# Fitting a minibinder to an Aha1-like domain

How does a small protein cover oily side chains while also suiting the charged groups around them? That is the problem posed by the Activator of Hsp90 ATPase homologue 1/2-like C-terminal domain-containing protein from Paremcibacter congregatus. Its site mixes tryptophans and aliphatic residues, which readily shed water, with acidic residues that are costly to bury without a partner.

The target sequence: MTEIANDIDPILKSVVIDKSPDAVFRFFVDHMSEWWPLEESCDATDNKPLARIVFPREIGQEIRGEYADGTGFVIGRLRHFEEPRRILFTWHWGWEPTEATEVEVSFTAEGSATRLDLVHRGWEKLGARGPKERRDHEGGWDLIIGELFRAWCAAKK

The binder has 66 residues, with an N-terminal loop followed by two helices.

The starting design: RSARPFGGLDLDDEEFRELEERAEALKALIQALERDGSADPREVERLKQRYSFLYMYYRLVKKHRQ

The two are predicted to dock like this:
Amino acid sequence: MTEIANDIDPILKSVVIDKSPDAVFRFFVDHMSEWWPLEESCDATDNKPLARIVFPREIGQEIRGEYADGTGFVIGRLRHFEEPRRILFTWHWGWEPTEATEVEVSFTAEGSATRLDLVHRGWEKLGARGPKERRDHEGGWDLIIGELFRAWCAAKK
Amino acid sequence: RSARPFGGLDLDDEEFRELEERAEALKALIQALERDGSADPREVERLKQRYSFLYMYYRLVKKHRQ
Repeated sequence: MTEIANDIDPILKSVVIDKSPDAVFRFFVDHMSEWWPLEESCDATDNKPLARIVFPREIGQEIRGEYADGTGFVIGRLRHFEEPRRILFTWHWGWEPTEATEVEVSFTAEGSATRLDLVHRGWEKLGARGPKERRDHEGGWDLIIGELFRAWCAAKK
Repeated sequence: RSARPFGGLDLDDEEFRELEERAEALKALIQALERDGSADPREVERLKQRYSFLYMYYRLVKKHRQ
């Protein structure tokens, strides 16, 4: 008897940022090219860094990484956009469309600050690759959200 | 041993070596597939996109450790 494939636990990250939810939401969506480590996000063939990340505000539109020469690729697609509280997007950096995982980011007021909660789920869609991709992304989110985004926000007036 | 609340940059030597090996192996695979010319171009592009994210993580961890 064939058993049902096992679920893989979602990644869960939480950080507190001393800015309002409206500000943190705009920082995340409108300023991603400023806090994302673009230089380190390179094309394998010639060490060409990303020039920007284009994050949309309309459901169904693509999140794109773009190089300076105008070429680029799809990172994901926006599924839900509820400013300033919540966004949901797919995440598939070079994966098959059927392998798309989902990232949900929530922005909850805590006094004058914001708790940002990131949930990245759907690792079982990747089959045998799921656990390894999850592990690398968990480290990646620690870096990107826990260190870089939080520090970038703290530096804003 | 003490750990940071967000430990993605704080790999020990073995963990870093494993990350480095994965990043270098994927790069070598992509380069070999491009030289061969018989691989599905869409698969090569998907690997390049995966490399971009993995390399980002590897480079930032590497910078942190220096």

Every structure and outcome here is computed, and none comes from a binding measurement. Each mutant is made from the best design so far, called the parent, and its edits carry forward only if it outranks that parent.

## The middle of helix 2

What does Y51→W/S52→Y do in the middle of helix 2? It is predicted to weaken binding. In the parent, Y51 rests on target A44, while S52 touches target W93 and hydrogen-bonds to the backbone of target C42. The mutant sits in a different pose, with W51 lacking a steady partner and Y52 bonding to target E147. The two larger rings may not fit the original arrangement.

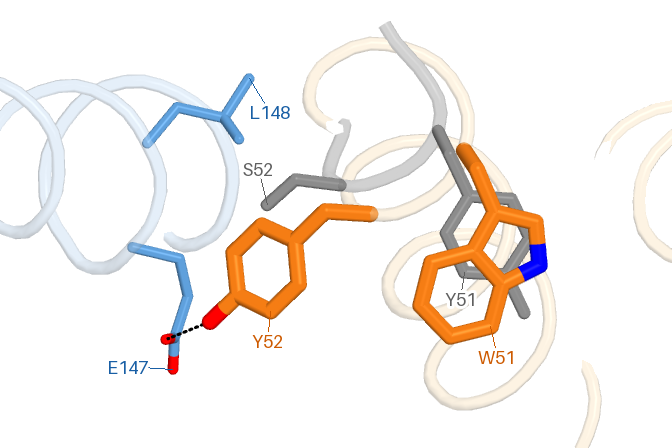
Y51→W/S52→Y near target E147 and L148, with the parent laid onto the new pose, old side chains in gray, new ones in orange and target residues in blue. Only one of the repeated predictions is pictured each time, with dashes for its possible hydrogen bonds; a bond that most other predictions lack is treated as absent in the text.

How about F53→W/Y57→F, further along the helix? This mutant is expected to be a stronger binder and becomes the parent. Like F53, W53 lies among target W36, W91, H137 and I144, but it trades target W93 for G140 and W141 and hydrogen-bonds to the backbone of target D136. F57 keeps tyrosine's contacts with target G139 and G140 and adds target D136 and L143. Fuller nonpolar packing is a plausible cause, though neither edit is tested alone.

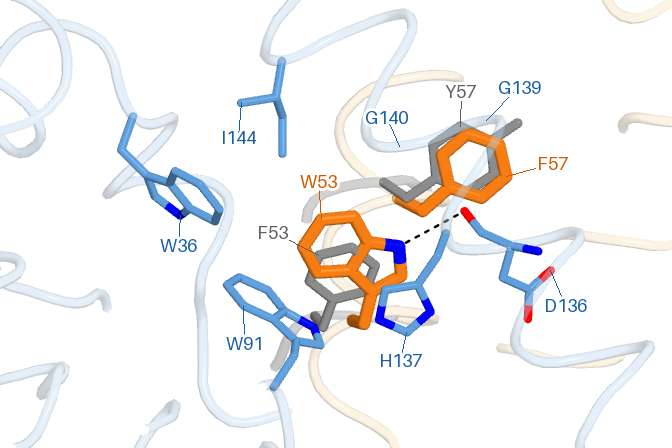
F53→W/Y57→F among target W36, W91, D136, H137, G139, G140 and I144.

Does it matter if the loop and helix 2 take P5→R/M56→L? Predicted binding stays about the same. Proline and arginine both merely graze the target. M56 touches target W36, E40, S41 and I144, whereas leucine retains only target E40, so the contacts leave this tolerance unexplained.

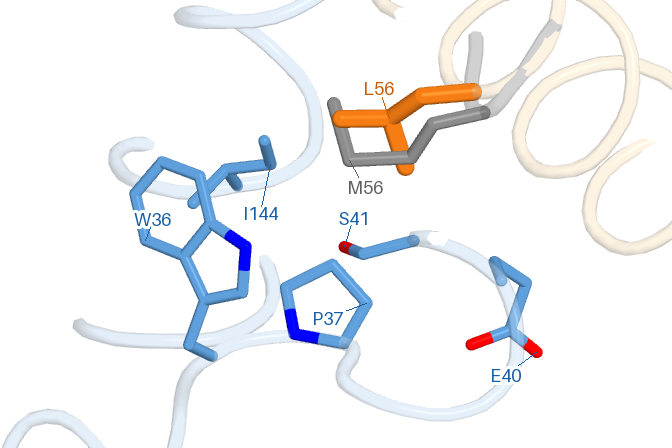
M56→L beside target W36, P37, E40, S41 and I144.

What follows from R50→A/F57→Q in helix 2? The pair is computed to be unfavorable. Alanine gives up arginine's packing against target W95 and R129 and its salt bridge to target E99. Q57 stays on the patch F57 covered, adding hydrogen bonds to the backbone of target D136 and G140. These apparently do not repay the loss of the ring, the arginine or both.

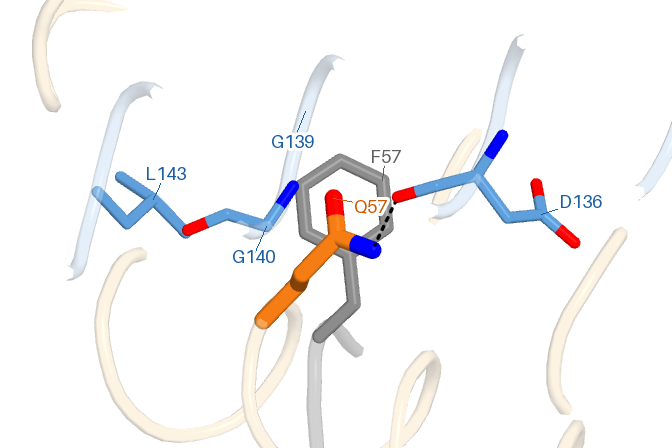
F57→Q against target D136, G139, G140 and L143.

## The loop and the polar rim

What is the effect of G8→A/H64→R, in the loop and at the end of helix 2? The model sees little difference. Position 8 only brushes target E147 either way. R64 keeps histidine's contact with target L143 and adds a salt bridge to target E147, perhaps too exposed to water to count for much.

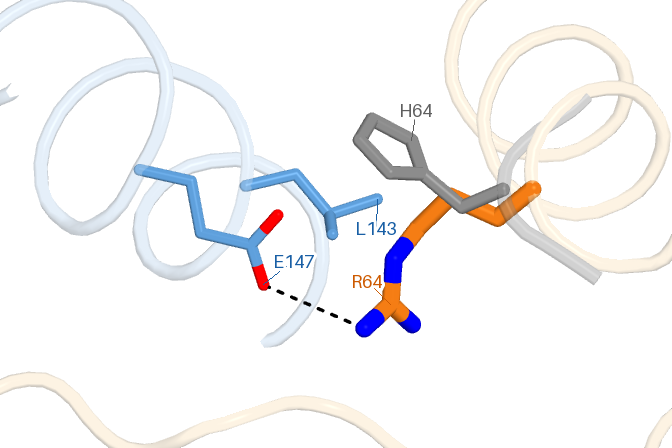
H64→R beside target L143 and E147.

How does the loop respond to R4→W? By the model, this mutant is less likely to bind. R4 pairs its backbone with that of target L12 and S14. Tryptophan instead lies across target K13 to V15, D142, I145 and G146, and the backbone bond from binder F6 to target S14 is also lost. Pairing with the target's strand seems worth more than the added side-chain packing.

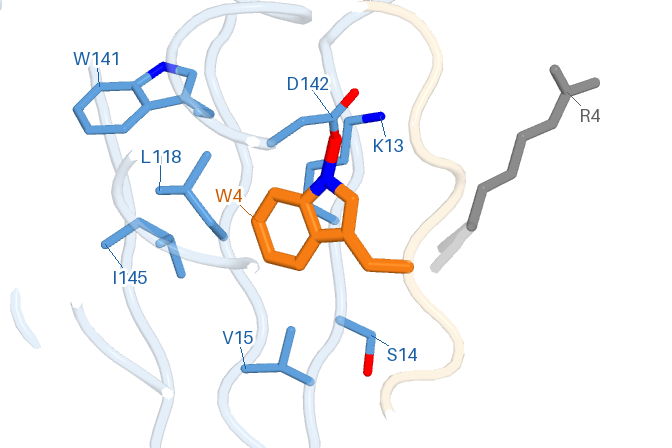
R4→W near target K13, S14, V15, D142 and I145, with the parent laid onto the new pose.

What happens with R22→K/K63→E, one edit in each helix? The result is far inferior by the score. K22 preserves arginine's salt bridge to target D136, but E63 loses lysine's bridge to target E40, and some loop contacts with the target's strand disappear. The charge reversal is the likelier culprit, although this pair cannot establish that.

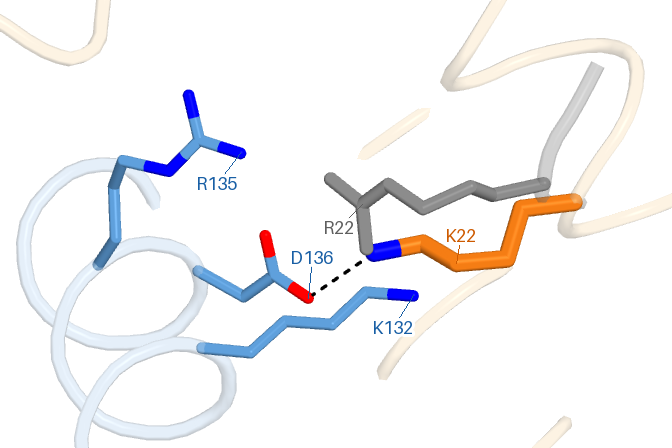
R22→K near target K132, R135 and D136.

And R46→N/K48→N, early in helix 2? These edits are predicted to strengthen binding, and both carry forward. Salt bridges to target E96 and D43 are lost. N46 now rests on target G94, while N48 keeps a hydrogen bond to target T45 and adds one to the backbone of target A44. Helix 1 also gains contacts with target A44 and T45. Short, neutral side chains may let the binder settle closer to these target loops.

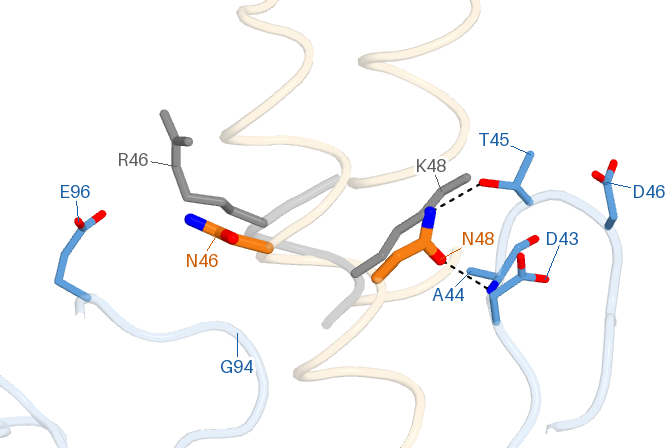
R46→N/K48→N with target D43, A44, T45, G94 and E96.

What does K63→E do alone, late in helix 2? The mutant is expected to be a much weaker binder. K63 forms a salt bridge with target E40 in the parent, and with glutamate there the model cannot place the binder reliably. Replacing attraction with repulsion between two acids is the natural explanation.

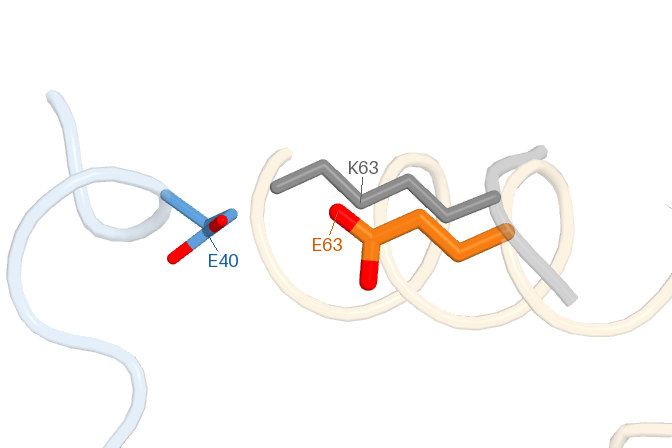
K63→E beside target E40, with the mutant laid onto the parent's pose.

## The nonpolar patches

How does K27→Q/F57→R fare, spanning both helices? It is computed to be strongly unfavorable. In the parent, K27 touches target A44 and F57 covers target G139 and G140, but the mutant has no dependable pose to compare. Glycines leave a flat stretch of helix that probably suits a ring better than a charged group, though the edit at 27 may contribute.

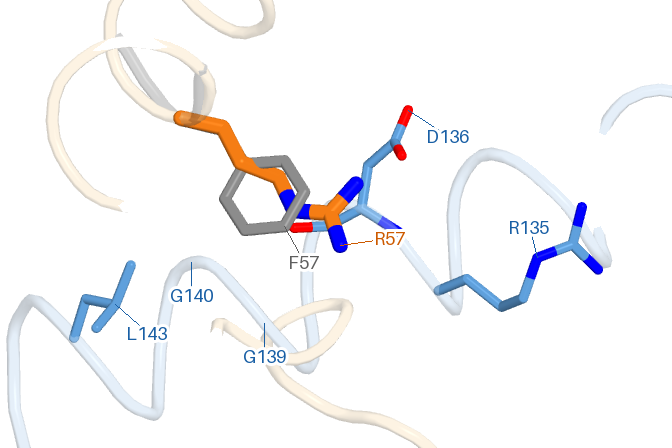
F57→R near target R135, D136, G139, G140 and L143, with the mutant laid onto the parent's pose.

What comes of S52→V, midway along helix 2? This mutant is more likely to bind, by the model, and is the new parent. Serine's only steady partner at this stage is target W93. Valine keeps it and adds target S41, D43 and F73. A compact, branched side chain appears to fill a space for which the earlier tyrosine may have been too large.

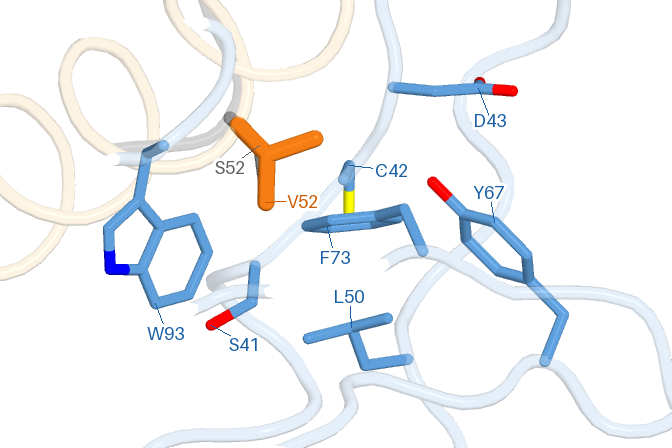
S52→V among target S41, C42, D43, F73 and W93.

Where does F6→W/R50→E lead, in the loop and helix 2? Binding is predicted to weaken. W6 retains most of phenylalanine's neighbors but loses target L116 and L118, suggesting a shallower fit. E50 still touches target G94 and W95 and removes a like-charge pairing with target R129, yet loses the backbone bond to target W93. Either edit could be responsible.

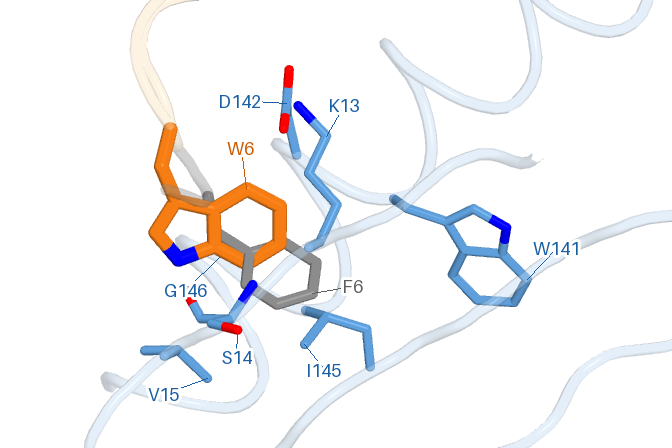
F6→W among target K13, S14, V15, W141, D142, I145 and G146.

What about L9→H/Y55→I, again in the loop and helix 2? The model makes this mutant much less likely to bind. L9 rests on target L143, whereas histidine hydrogen-bonds to the backbone of target D136. I55 loses tyrosine's contact with target C42. The pose shifts, so one or both original residues may help position the binder.

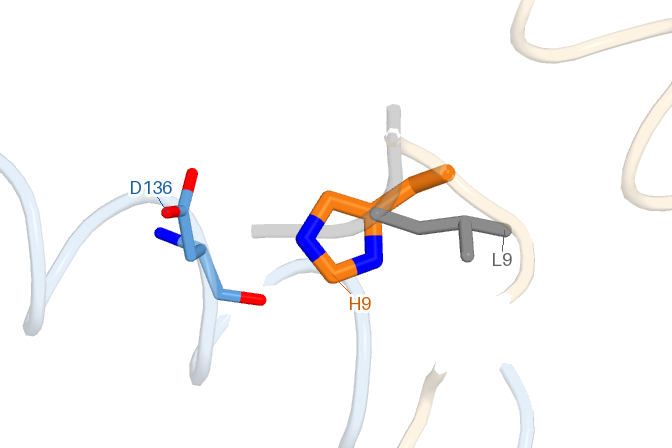
L9→H beside target D136, with the parent laid onto the new pose.

How does helix 2 take Q49→W/Y51→L? This pair is markedly inferior by the score. W49 packs among target Y67, F73 and W93 but forfeits glutamine's hydrogen bond to the backbone of target G94. L51 loses tyrosine's hold on target C42, D43 and A44, and nearby hydrogen bonds to target A44 and T45 go too. The new aromatic packing seems a poor exchange.

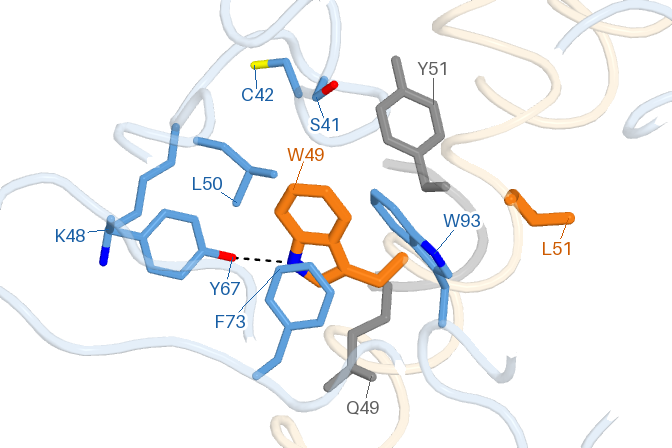
Q49→W/Y51→L near target S41, C42, Y67, F73 and W93.

What does M56→Y change on the same helix? It is predicted to weaken binding sharply. Methionine nestles among target W36, P37, E40, S41 and I144, while the tyrosine mutant yields no trustworthy pose. A rigid ring with a polar tip probably cannot fit a space that accepts methionine or leucine.

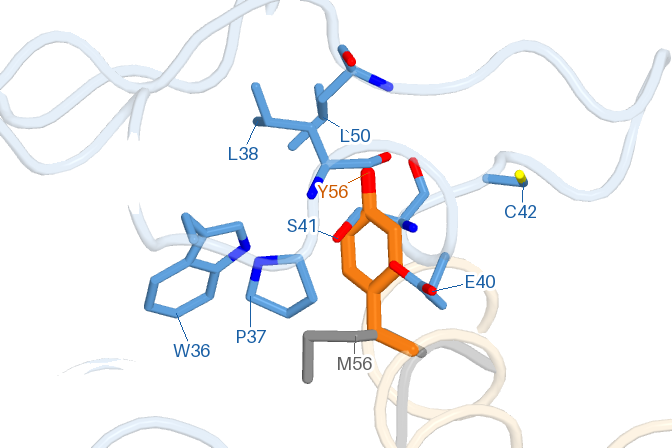
M56→Y near target W36, P37, E40 and S41, with the mutant laid onto the parent's pose.

## The chain ends and both helices

Does H64→K make a difference near the C terminus? The score is essentially unchanged. Both residues touch target L143, and lysine turns a hydrogen bond with target E147 into a salt bridge. As with arginine earlier, an ion pair here seems to add little.

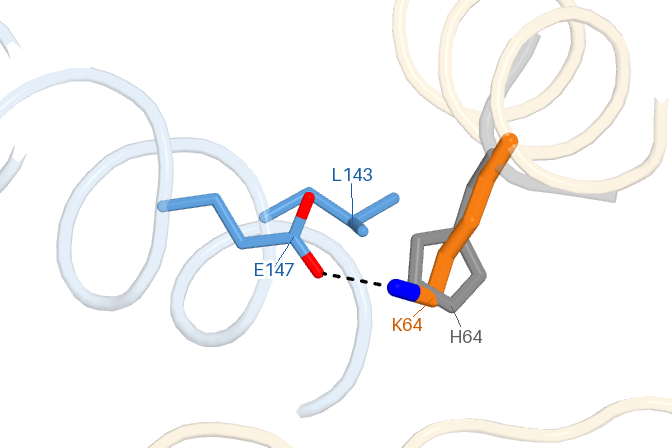
H64→K beside target L143 and E147.

What results from F6→Y/K27→F, in the loop and helix 1? A far weaker binder is expected. The parent tucks F6 against target V15, L116, L118 and W141, and K27 hydrogen-bonds to target N47. The mutant's placement is too uncertain to read contacts from, but burying a hydroxyl and removing that bond are both possible costs.

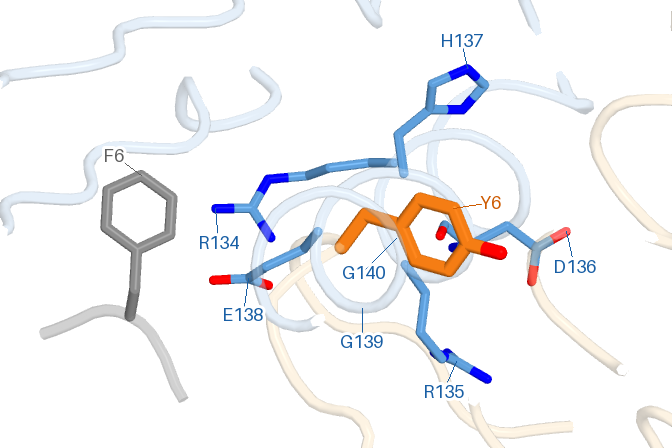
F6→Y with target R134 through G140, with the mutant laid onto the parent's pose.

How does E45→M/M56→A play out in helix 2? It is computed to be highly unfavorable. E45 has no lasting target contact, M56 is well surrounded, and the mutant finds no reliable pose. Alanine may leave a cavity beside target W36 and I144, although an effect from position 45 cannot be excluded.

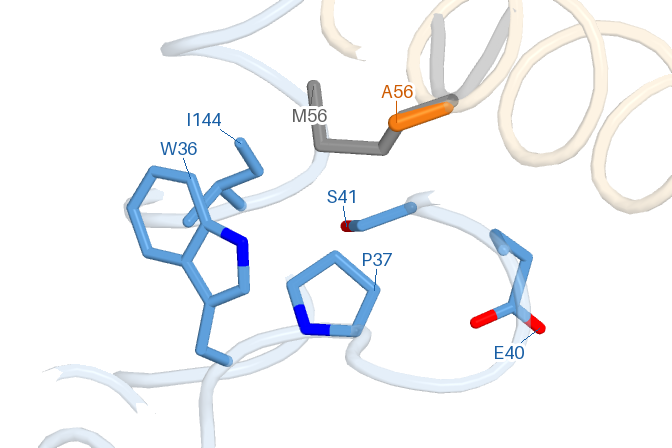
M56→A near target W36, P37, E40, S41 and I144, with the mutant laid onto the parent's pose.

What does A3→Q/K27→R do in the loop and helix 1? Predicted binding is about level with the parent's. A3 lies against target L12 and K13, while glutamine only skims target S14. R27 stays on target A44 but drops the hydrogen bond to target N47. These peripheral contacts appear dispensable.

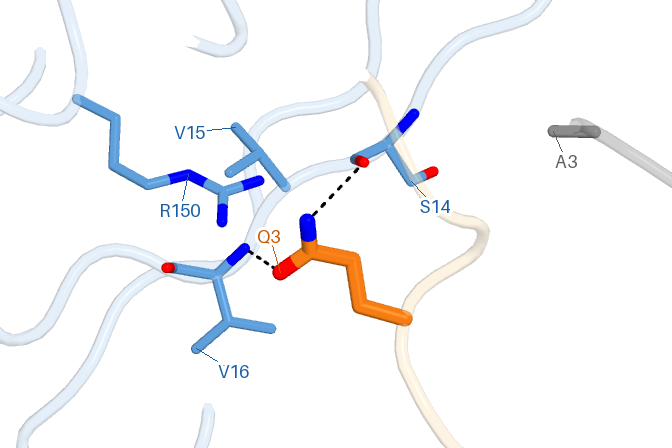
A3→Q near target S14, V15, V16 and R150, with the parent laid onto the new pose.

## The whole interface

The best design carries R46→N/K48→N/S52→V/F53→W/Y57→F. It is far superior to the start by the score, and its interface is predicted with confidence.

Its sequence: RSARPFGGLDLDDEEFRELEERAEALKALIQALERDGSADPREVENLNQRYVWLYMFYRLVKKHRQ

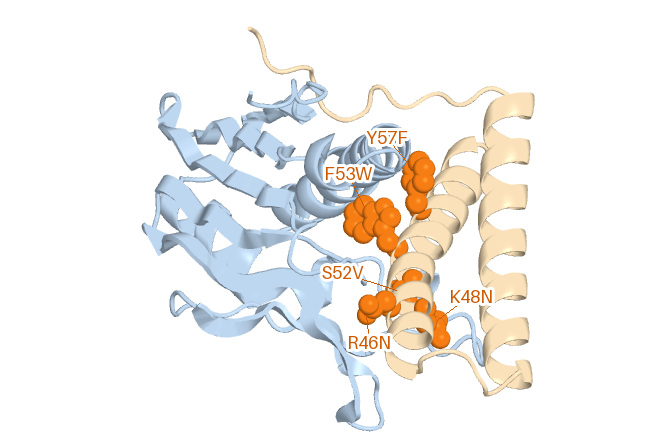
The final complex, with the target in pale blue, the binder in pale orange and side chains that differ from the start as orange spheres.

The predictions favor a nonpolar face on helix 2, with each side chain sized to its space. That means compact valine at 52, tryptophan at 53 among the target's aromatic rings, methionine or leucine at 56, and phenylalanine at 57 over target G139 and G140. Only the gain from valine is isolated, since the edits at 53 and 57 arrive together.

Around that face, they favor a loop whose backbone pairs with the target's strand, phenylalanine at 6, short amides at 46 and 48 as a pair, and lysine at 63 opposite target E40. Binder L9, Q49, R50, Y51 and Y55 look worth keeping, on the evidence of paired edits. Positions 3, 5, 8 and 64 tolerate the substitutions tried.

The clearest things to avoid, by the model, are an acid at 63, tyrosine at 56 and tryptophan at 4. Paired edits also argue against a bulky ring at 52, alanine at 56, glutamine or arginine at 57, and enlarging the side chain at 6. Extra bulk or another salt bridge is no guarantee of better predicted binding here, where close fit and intact backbone hydrogen bonds appear to count for more.